# Reshaping a minibinder against a Kutzneria Lrp family regulator

The binder covers a surface where a helix of the target lies beside a strand and the loop that follows it, mixing hydrophobic side chains with exposed backbone. The target is a DNA-binding Lrp family transcriptional regulator from Kutzneria, and the binder is a 69-residue minibinder that engages it with two helices.

Target sequence: MADSVRLDPVDLAILRELQNDARISNKELAAVVGIAPSTCLDRVARLRSAGVIVGTVLRVDATALGRPLQALLFIRVQPHRGVLEPFVKHALAQPETRAVFHLTGPDDFMVHVAATSAADLQRLVLDEFTARPEVALVHTTLIFQQWDGGPLLPPTTSG

Starting binder: SRELREAVEKTVVQLGQTFNRLHNAFIEAVRRGDTSEKELKRMERDADEKLEQYLELHAYYDEHLKPNQ

Predicted structure:
Amino acid sequence: MADSVRLDPVDLAILRELQNDARISNKELAAVVGIAPSTCLDRVARLRSAGVIVGTVLRVDATALGRPLQALLFIRVQPHRGVLEPFVKHALAQPETRAVFHLTGPDDFMVHVAATSAADLQRLVLDEFTARPEVALVHTTLIFQQWDGGPLLPPTTSG
Amino acid sequence: SRELREAVEKTVVQLGQTFNRLHNAFIEAVRRGDTSEKELKRMERDADEKLEQYLELHAYYDEHLKPNQ
Repeated sequence: MADSVRLDPVDLAILRELQNDARISNKELAAVVGIAPSTCLDRVARLRSAGVIVGTVLRVDATALGRPLQALLFIRVQPHRGVLEPFVKHALAQPETRAVFHLTGPDDFMVHVAATSAADLQRLVLDEFTARPEVALVHTTLIFQQWDGGPLLPPTTSG
Repeated sequence: SRELREAVEKTVVQLGQTFNRLHNAFIEAVRRGDTSEKELKRMERDADEKLEQYLELHAYYDEHLKPNQ
């Protein structure tokens, strides 16, 4: 699949702009990139159909939504068959969960959570993770600050 | 001031580190099952109090000290 997608400088400019403002109109995007609106529309459609653009989502402020307490849960599960899918499904079912990562390090999973309070975080960790028979260990680490990276683009071919 | 911001940052980090230790010790005590109910409640309370201190100072930092968004 990677070999079927070739990205030229116009495609890169489109991707950069859309990652900064996904709500930009096609007319405005075309103007910023310096191409005709019909060309821009076709390029964006091709990027979507090729799977380069997978979707758009709103980012929200967790504190503004009453979830000021963000943490990473590092979880080790006991190794036996049939454990991973039910664990991931359970983790994603929790309203506090922002993301789940299956790791190749000493811990098996990292779950990014946003909780409402100390009591909520303790309940979540104890009742929804530590209490599960497949969970051997849970380590909680608070997130003080986070920063988003800029637009993700392919590496340059010369430099 | 930069000096105040950096001092508060260090304190928020230290409160978070203390919470991490207290909370993870409490979770381990629950998992091991060999800690009295009275001691578990104390451990839970100590972790909760530290977390409240962390949240309060973090909110102050975000409101008054955090640099440009």

All structures and binding effects here are computed and would need experimental confirmation. Each variant mutates the reference, the best binder so far, and is compared with it.

## Val12Ile

Assuming Val12Ile were built, would it beat the starting binder? Probably not; they are predicted to be even. Either side chain, on the first helix, rests against target Phe144, so the extra carbon seems to add little. The reference stays.

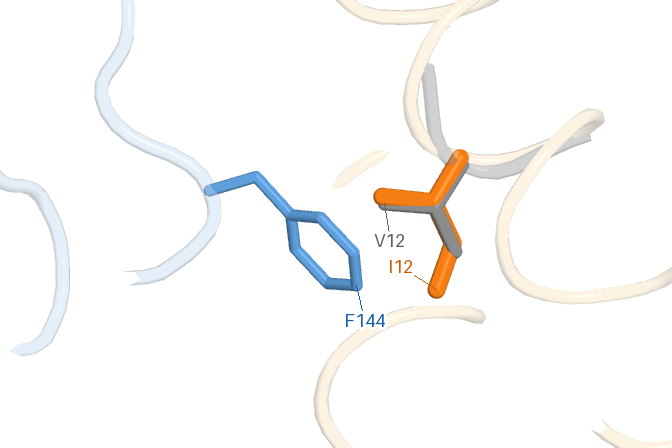
Val12Ile beside target Phe144, with the old side chain gray, the new one orange and target residues blue. Dashes in these pictures mark polar contacts in a single prediction; only those that persist from model to model count as bonds in the text.

## Val12Asp

What is the verdict on Val12Asp? Detrimental, by prediction. Aspartate still reaches target Phe144, but a charged group is probably a poorer partner for that ring than valine or isoleucine. Valine is retained.

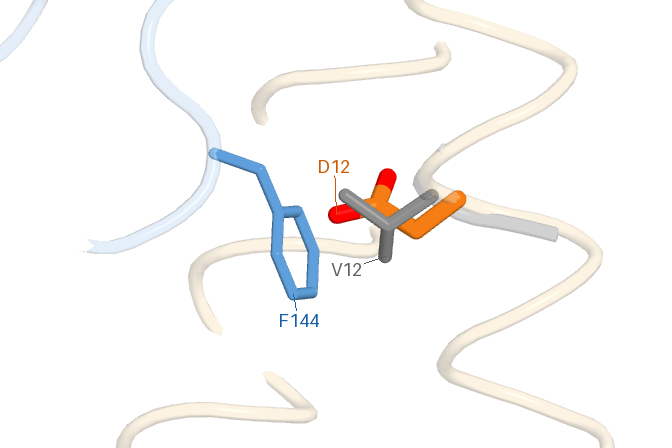
Val12Asp with target Phe144.

## Arg31Lys

Would Arg31Lys strengthen the binder's grip? Yes, predicted binding improves. Near the end of the first helix, arginine only grazes target Ala136. Lysine lies against it and hydrogen-bonds to the backbone of target Thr130, Arg132 and Val135. Its compact, charged tip probably fits among the loop's carbonyl oxygens better than arginine's broad one. This becomes the reference.

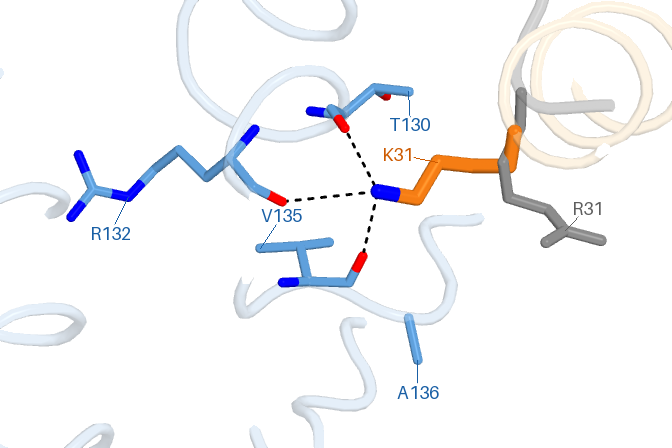
Arg31Lys with target Thr130, Arg132, Val135 and Ala136.

## Lys31Gly

Should you prioritize Lys31Gly for synthesis? No, predicted binding falls. Glycine gives up the hydrogen bonds to the target loop and the contact with target Ala136, and it may also loosen the helix. Lysine stays.

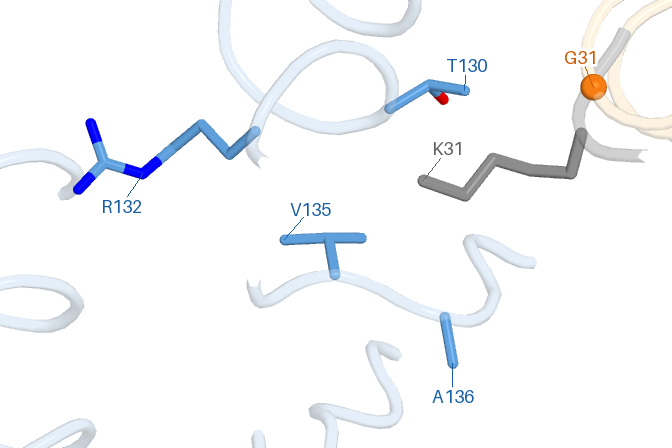
Lys31Gly with target Thr130, Arg132, Val135 and Ala136.

## Val30Asn/Leu55Ile

If Val30Asn/Leu55Ile were made, would it outdo the reference? Probably not; the prediction is a tie. Asn30 largely loses valine's contact with target Leu126, while Ile55, on the second helix, keeps target Leu69 and adds Ala118. The effects could cancel, or both could be small. Neither mutation is kept.

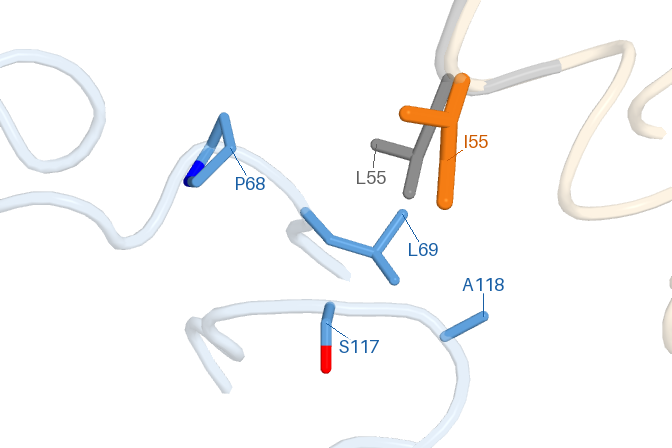
Leu55Ile with target Pro68, Leu69, Ser117 and Ala118.

## Val12Ile revisited

How does Val12Ile fare with Lys31 present? It is predicted to be neutral. Isoleucine again meets target Phe144 as valine does, and no other contacts change. The reference keeps valine.

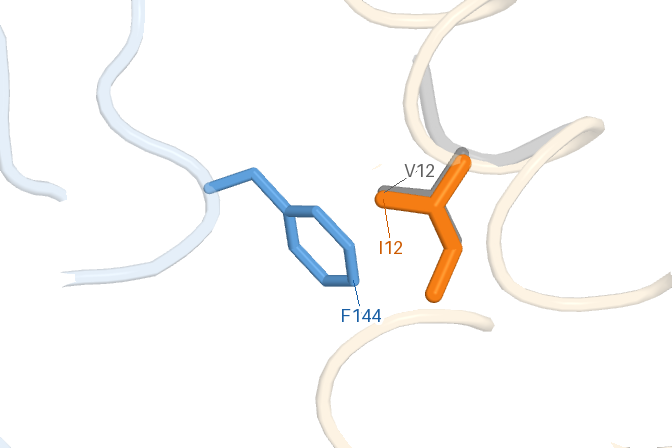
Val12Ile next to target Phe144.

## Gly16Tyr

Would Gly16Tyr tighten the grip? No, it is predicted to weaken it greatly. Gly16, on the first helix, just brushes target Leu142, and with tyrosine there the binder cannot be placed reliably. The ring may be too large for the space, though no dependable structure shows this. Glycine remains.

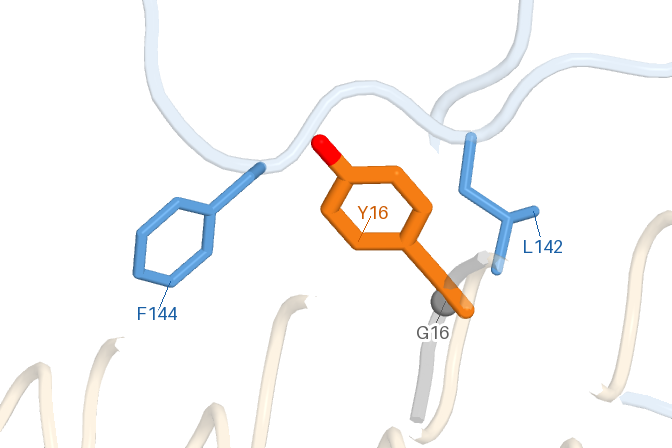
Gly16Tyr with target Leu142 and Phe144.

## Phe26Leu

Does Phe26Leu deserve priority? No, expected binding drops. Leucine still touches target Leu126, but the binder's neighboring Ile27 and Val30 lose their contacts with it. Despite new hydrogen bonds elsewhere, the larger ring seems to support this hydrophobic cluster better, and it is retained.

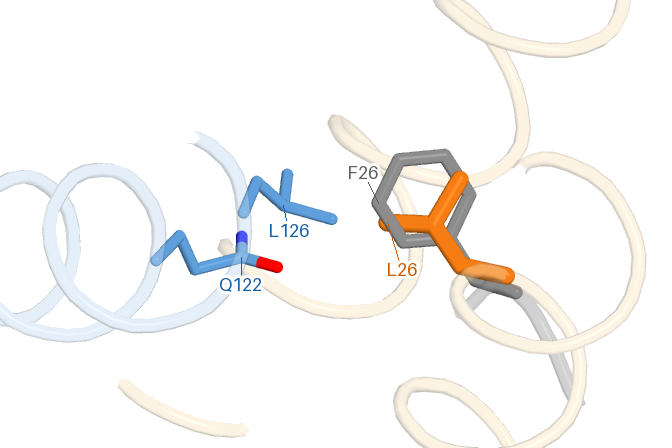
Phe26Leu with target Gln122 and Leu126.

## Tyr54Gly

Would a Tyr54Gly variant beat the reference? Probably not; it is predicted to fall far short. From the second helix, Tyr54 lies against target Leu69 and Leu142 and hydrogen-bonds to the backbone of target Ile143. With glycine, no trustworthy binding arrangement emerges, plausibly because an anchor is gone and the helix is more flexible. Tyrosine stays.

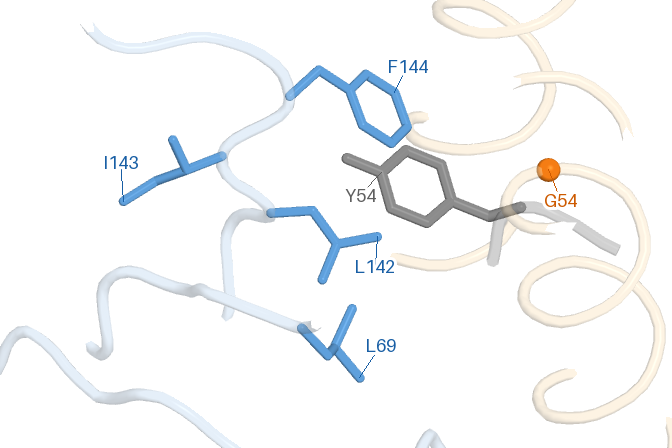
Tyr54Gly with target Leu69, Leu142, Ile143 and Phe144.

## His23Phe

And the verdict on His23Phe? Beneficial, according to the prediction. Histidine, on the first helix, hydrogen-bonds to target Gln122 and Thr140 and touches Val125 and Thr140. Phenylalanine cannot form those bonds but nestles against the same residues, suggesting that this spot rewards nonpolar surface. Binder Glu44 now hydrogen-bonds to target Gln122, which may compensate. This variant becomes the reference.

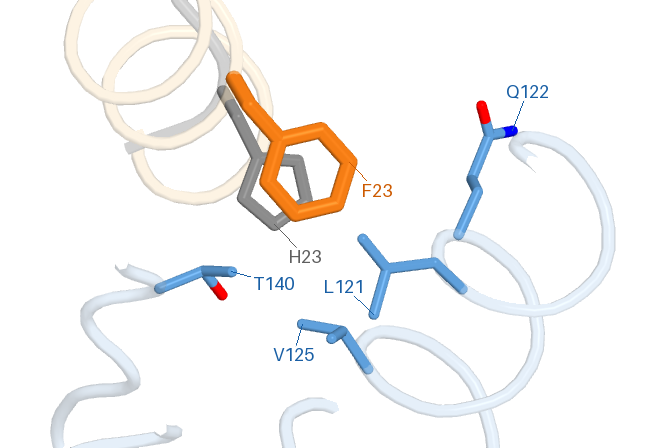
His23Phe with target Leu121, Gln122, Val125 and Thr140.

## Gln69Lys

Would Gln69Lys strengthen binding? No, predicted binding stays roughly where it was. This is the binder's last residue, and neither side chain makes lasting contact with the target. The mutation is set aside.

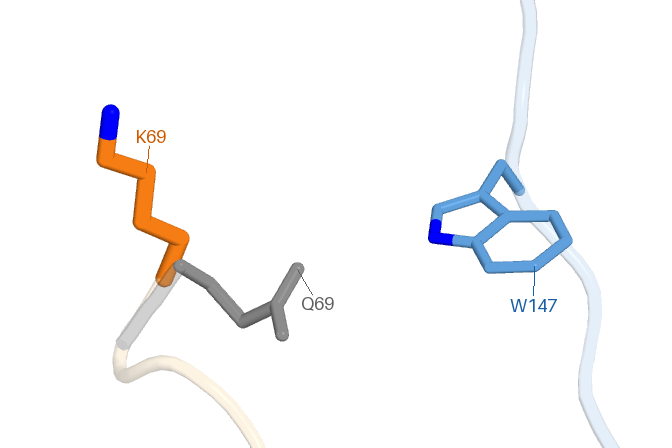
Gln69Lys with target Trp147.

## Glu44Ser/Leu55Val

Should Glu44Ser/Leu55Val move up your list? Yes, predicted binding rises. Both positions are on the second helix. Ser44 gives up glutamate's hydrogen bond to target Gln122, and binder Asp48 takes over as partner. Val55 settles against target Leu69, which Leu55 only skims in the reference. Binder Tyr54 also regains target Leu69, and binder Glu28 replaces Asn24 in hydrogen-bonding to target His139.

The smaller side chains may let the helix seat better, but neither can be credited alone. Both enter the reference.

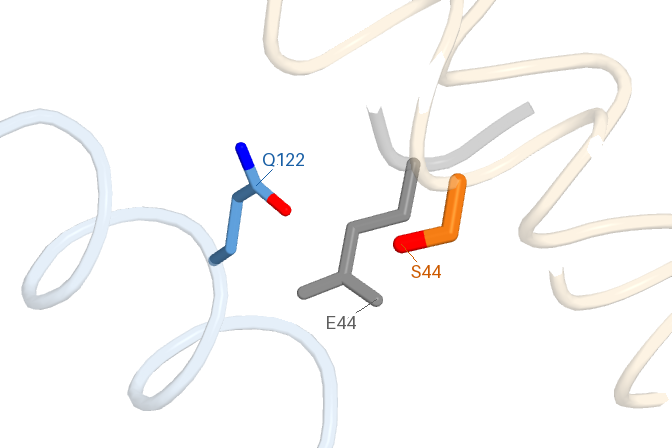
Glu44Ser with target Gln122.

## Lys41Ala

Assuming Lys41Ala were built, would it bind better? Probably not; it is expected to match the reference. Neither lysine nor alanine engages the target from this second-helix position, and the reference is unchanged.

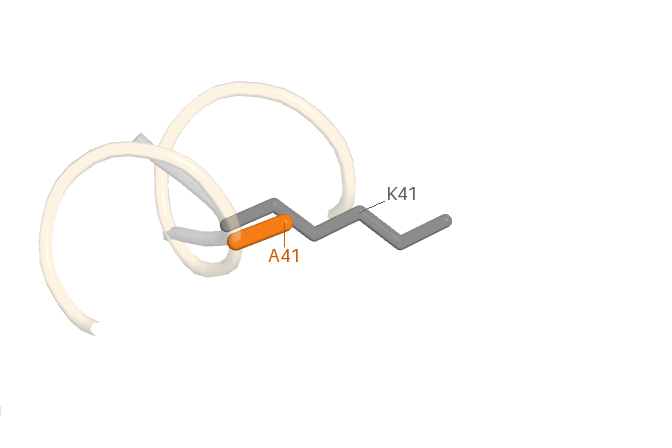
Lys41Ala, with no target residue close enough to draw.

## Gly16Ile/Lys31Ala

What should we make of Gly16Ile/Lys31Ala? It is predicted to be detrimental. Ile16 finds room against target Leu142 and Phe144, but Ala31 loses lysine's hydrogen bonds to the target loop, and binder Glu28 lets go of target Leu137 and His139. Given Lys31Gly, losing lysine is a plausible cause, although isoleucine's own effect is unresolved. Neither is adopted.

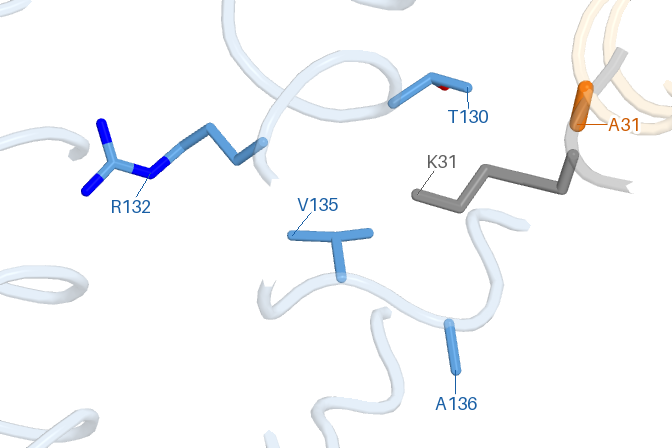
Lys31Ala with target Thr130, Arg132, Val135 and Ala136.

## Glu56Ala

Would Glu56Ala improve the grip? No, computed binding is about the same. This second-helix position makes no sustained contact with the target before or after the mutation, so its charge seems to matter little. Glutamate stays.

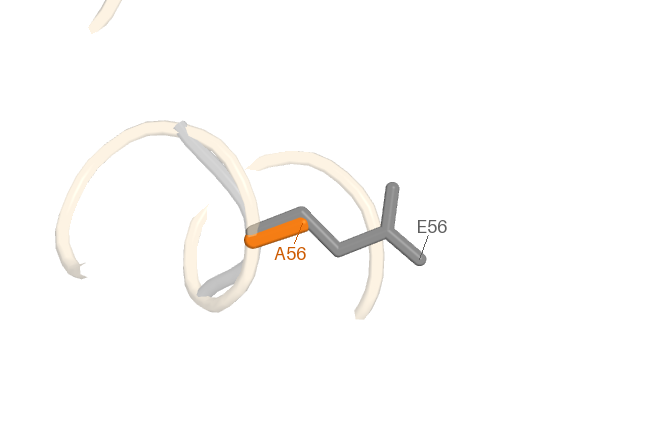
Glu56Ala, with no target residue near enough to show.

## Lys31Gln/Asp48Asn

Is Lys31Gln/Asp48Asn one to make first? No, predicted binding declines. Gln31 touches target Thr130 and hydrogen-bonds to the backbone of target Ala136, but lacks lysine's bonds to the loop. Asn48 loses aspartate's hydrogen bond to target Gln122, although binder Ser44 forms one instead. Either mutation could be responsible, and neither is carried forward.

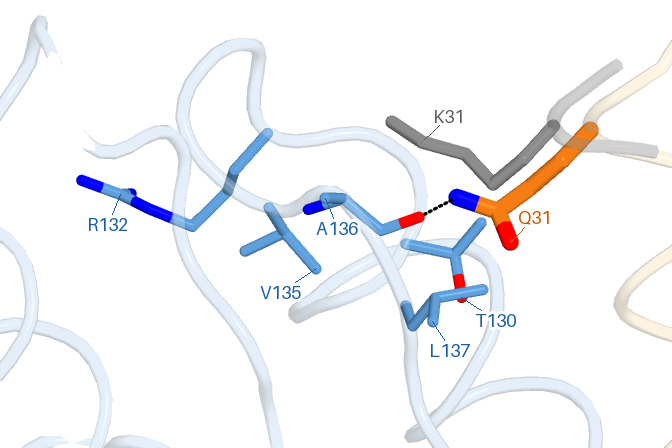
Lys31Gln with target Thr130, Arg132, Val135, Ala136 and Leu137.

## What this target wants from a binder

The best design is His23Phe/Arg31Lys/Glu44Ser/Leu55Val. Its interface is modelled with confidence, and it is predicted to bind far better than the starting binder.

Final binder: SRELREAVEKTVVQLGQTFNRLFNAFIEAVKRGDTSEKELKRMSRDADEKLEQYVELHAYYDEHLKPNQ

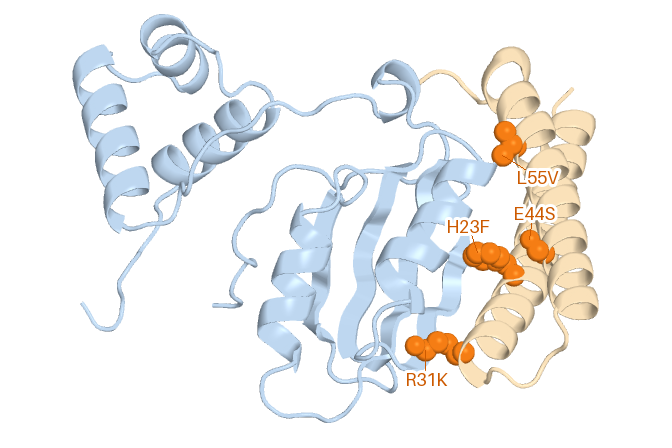
The final complex, with the target pale blue, the binder pale orange and side chains that differ from the start as orange spheres.

The predictions favor hydrophobic coverage held in place by hydrogen bonds to the target's backbone. On the binder's first helix, they favor phenylalanine at 23 over target Val125 and Thr140, phenylalanine at 26 against target Leu126, and valine or isoleucine at 12 beside target Phe144. At 31, lysine does best among the residues tried, apparently because it reaches the backbone of the target loop.

On the second helix, they favor tyrosine at 54 against target Leu69 and Leu142, and the pairing of Ser44 with Val55, which leaves Asp48 bonded to target Gln122. Binder Asn20, Asn24 and His58 also bond to the target's backbone, and Ile27 and Leu51 add hydrophobic contact, though none of these is tested by mutation.

The predictions argue against aspartate at binder position 12, tyrosine at 16, leucine at 26 and glycine at 31 or 54. The mutations at 41, 56 and 69, which make no steady contact with the target, offer no expected gain.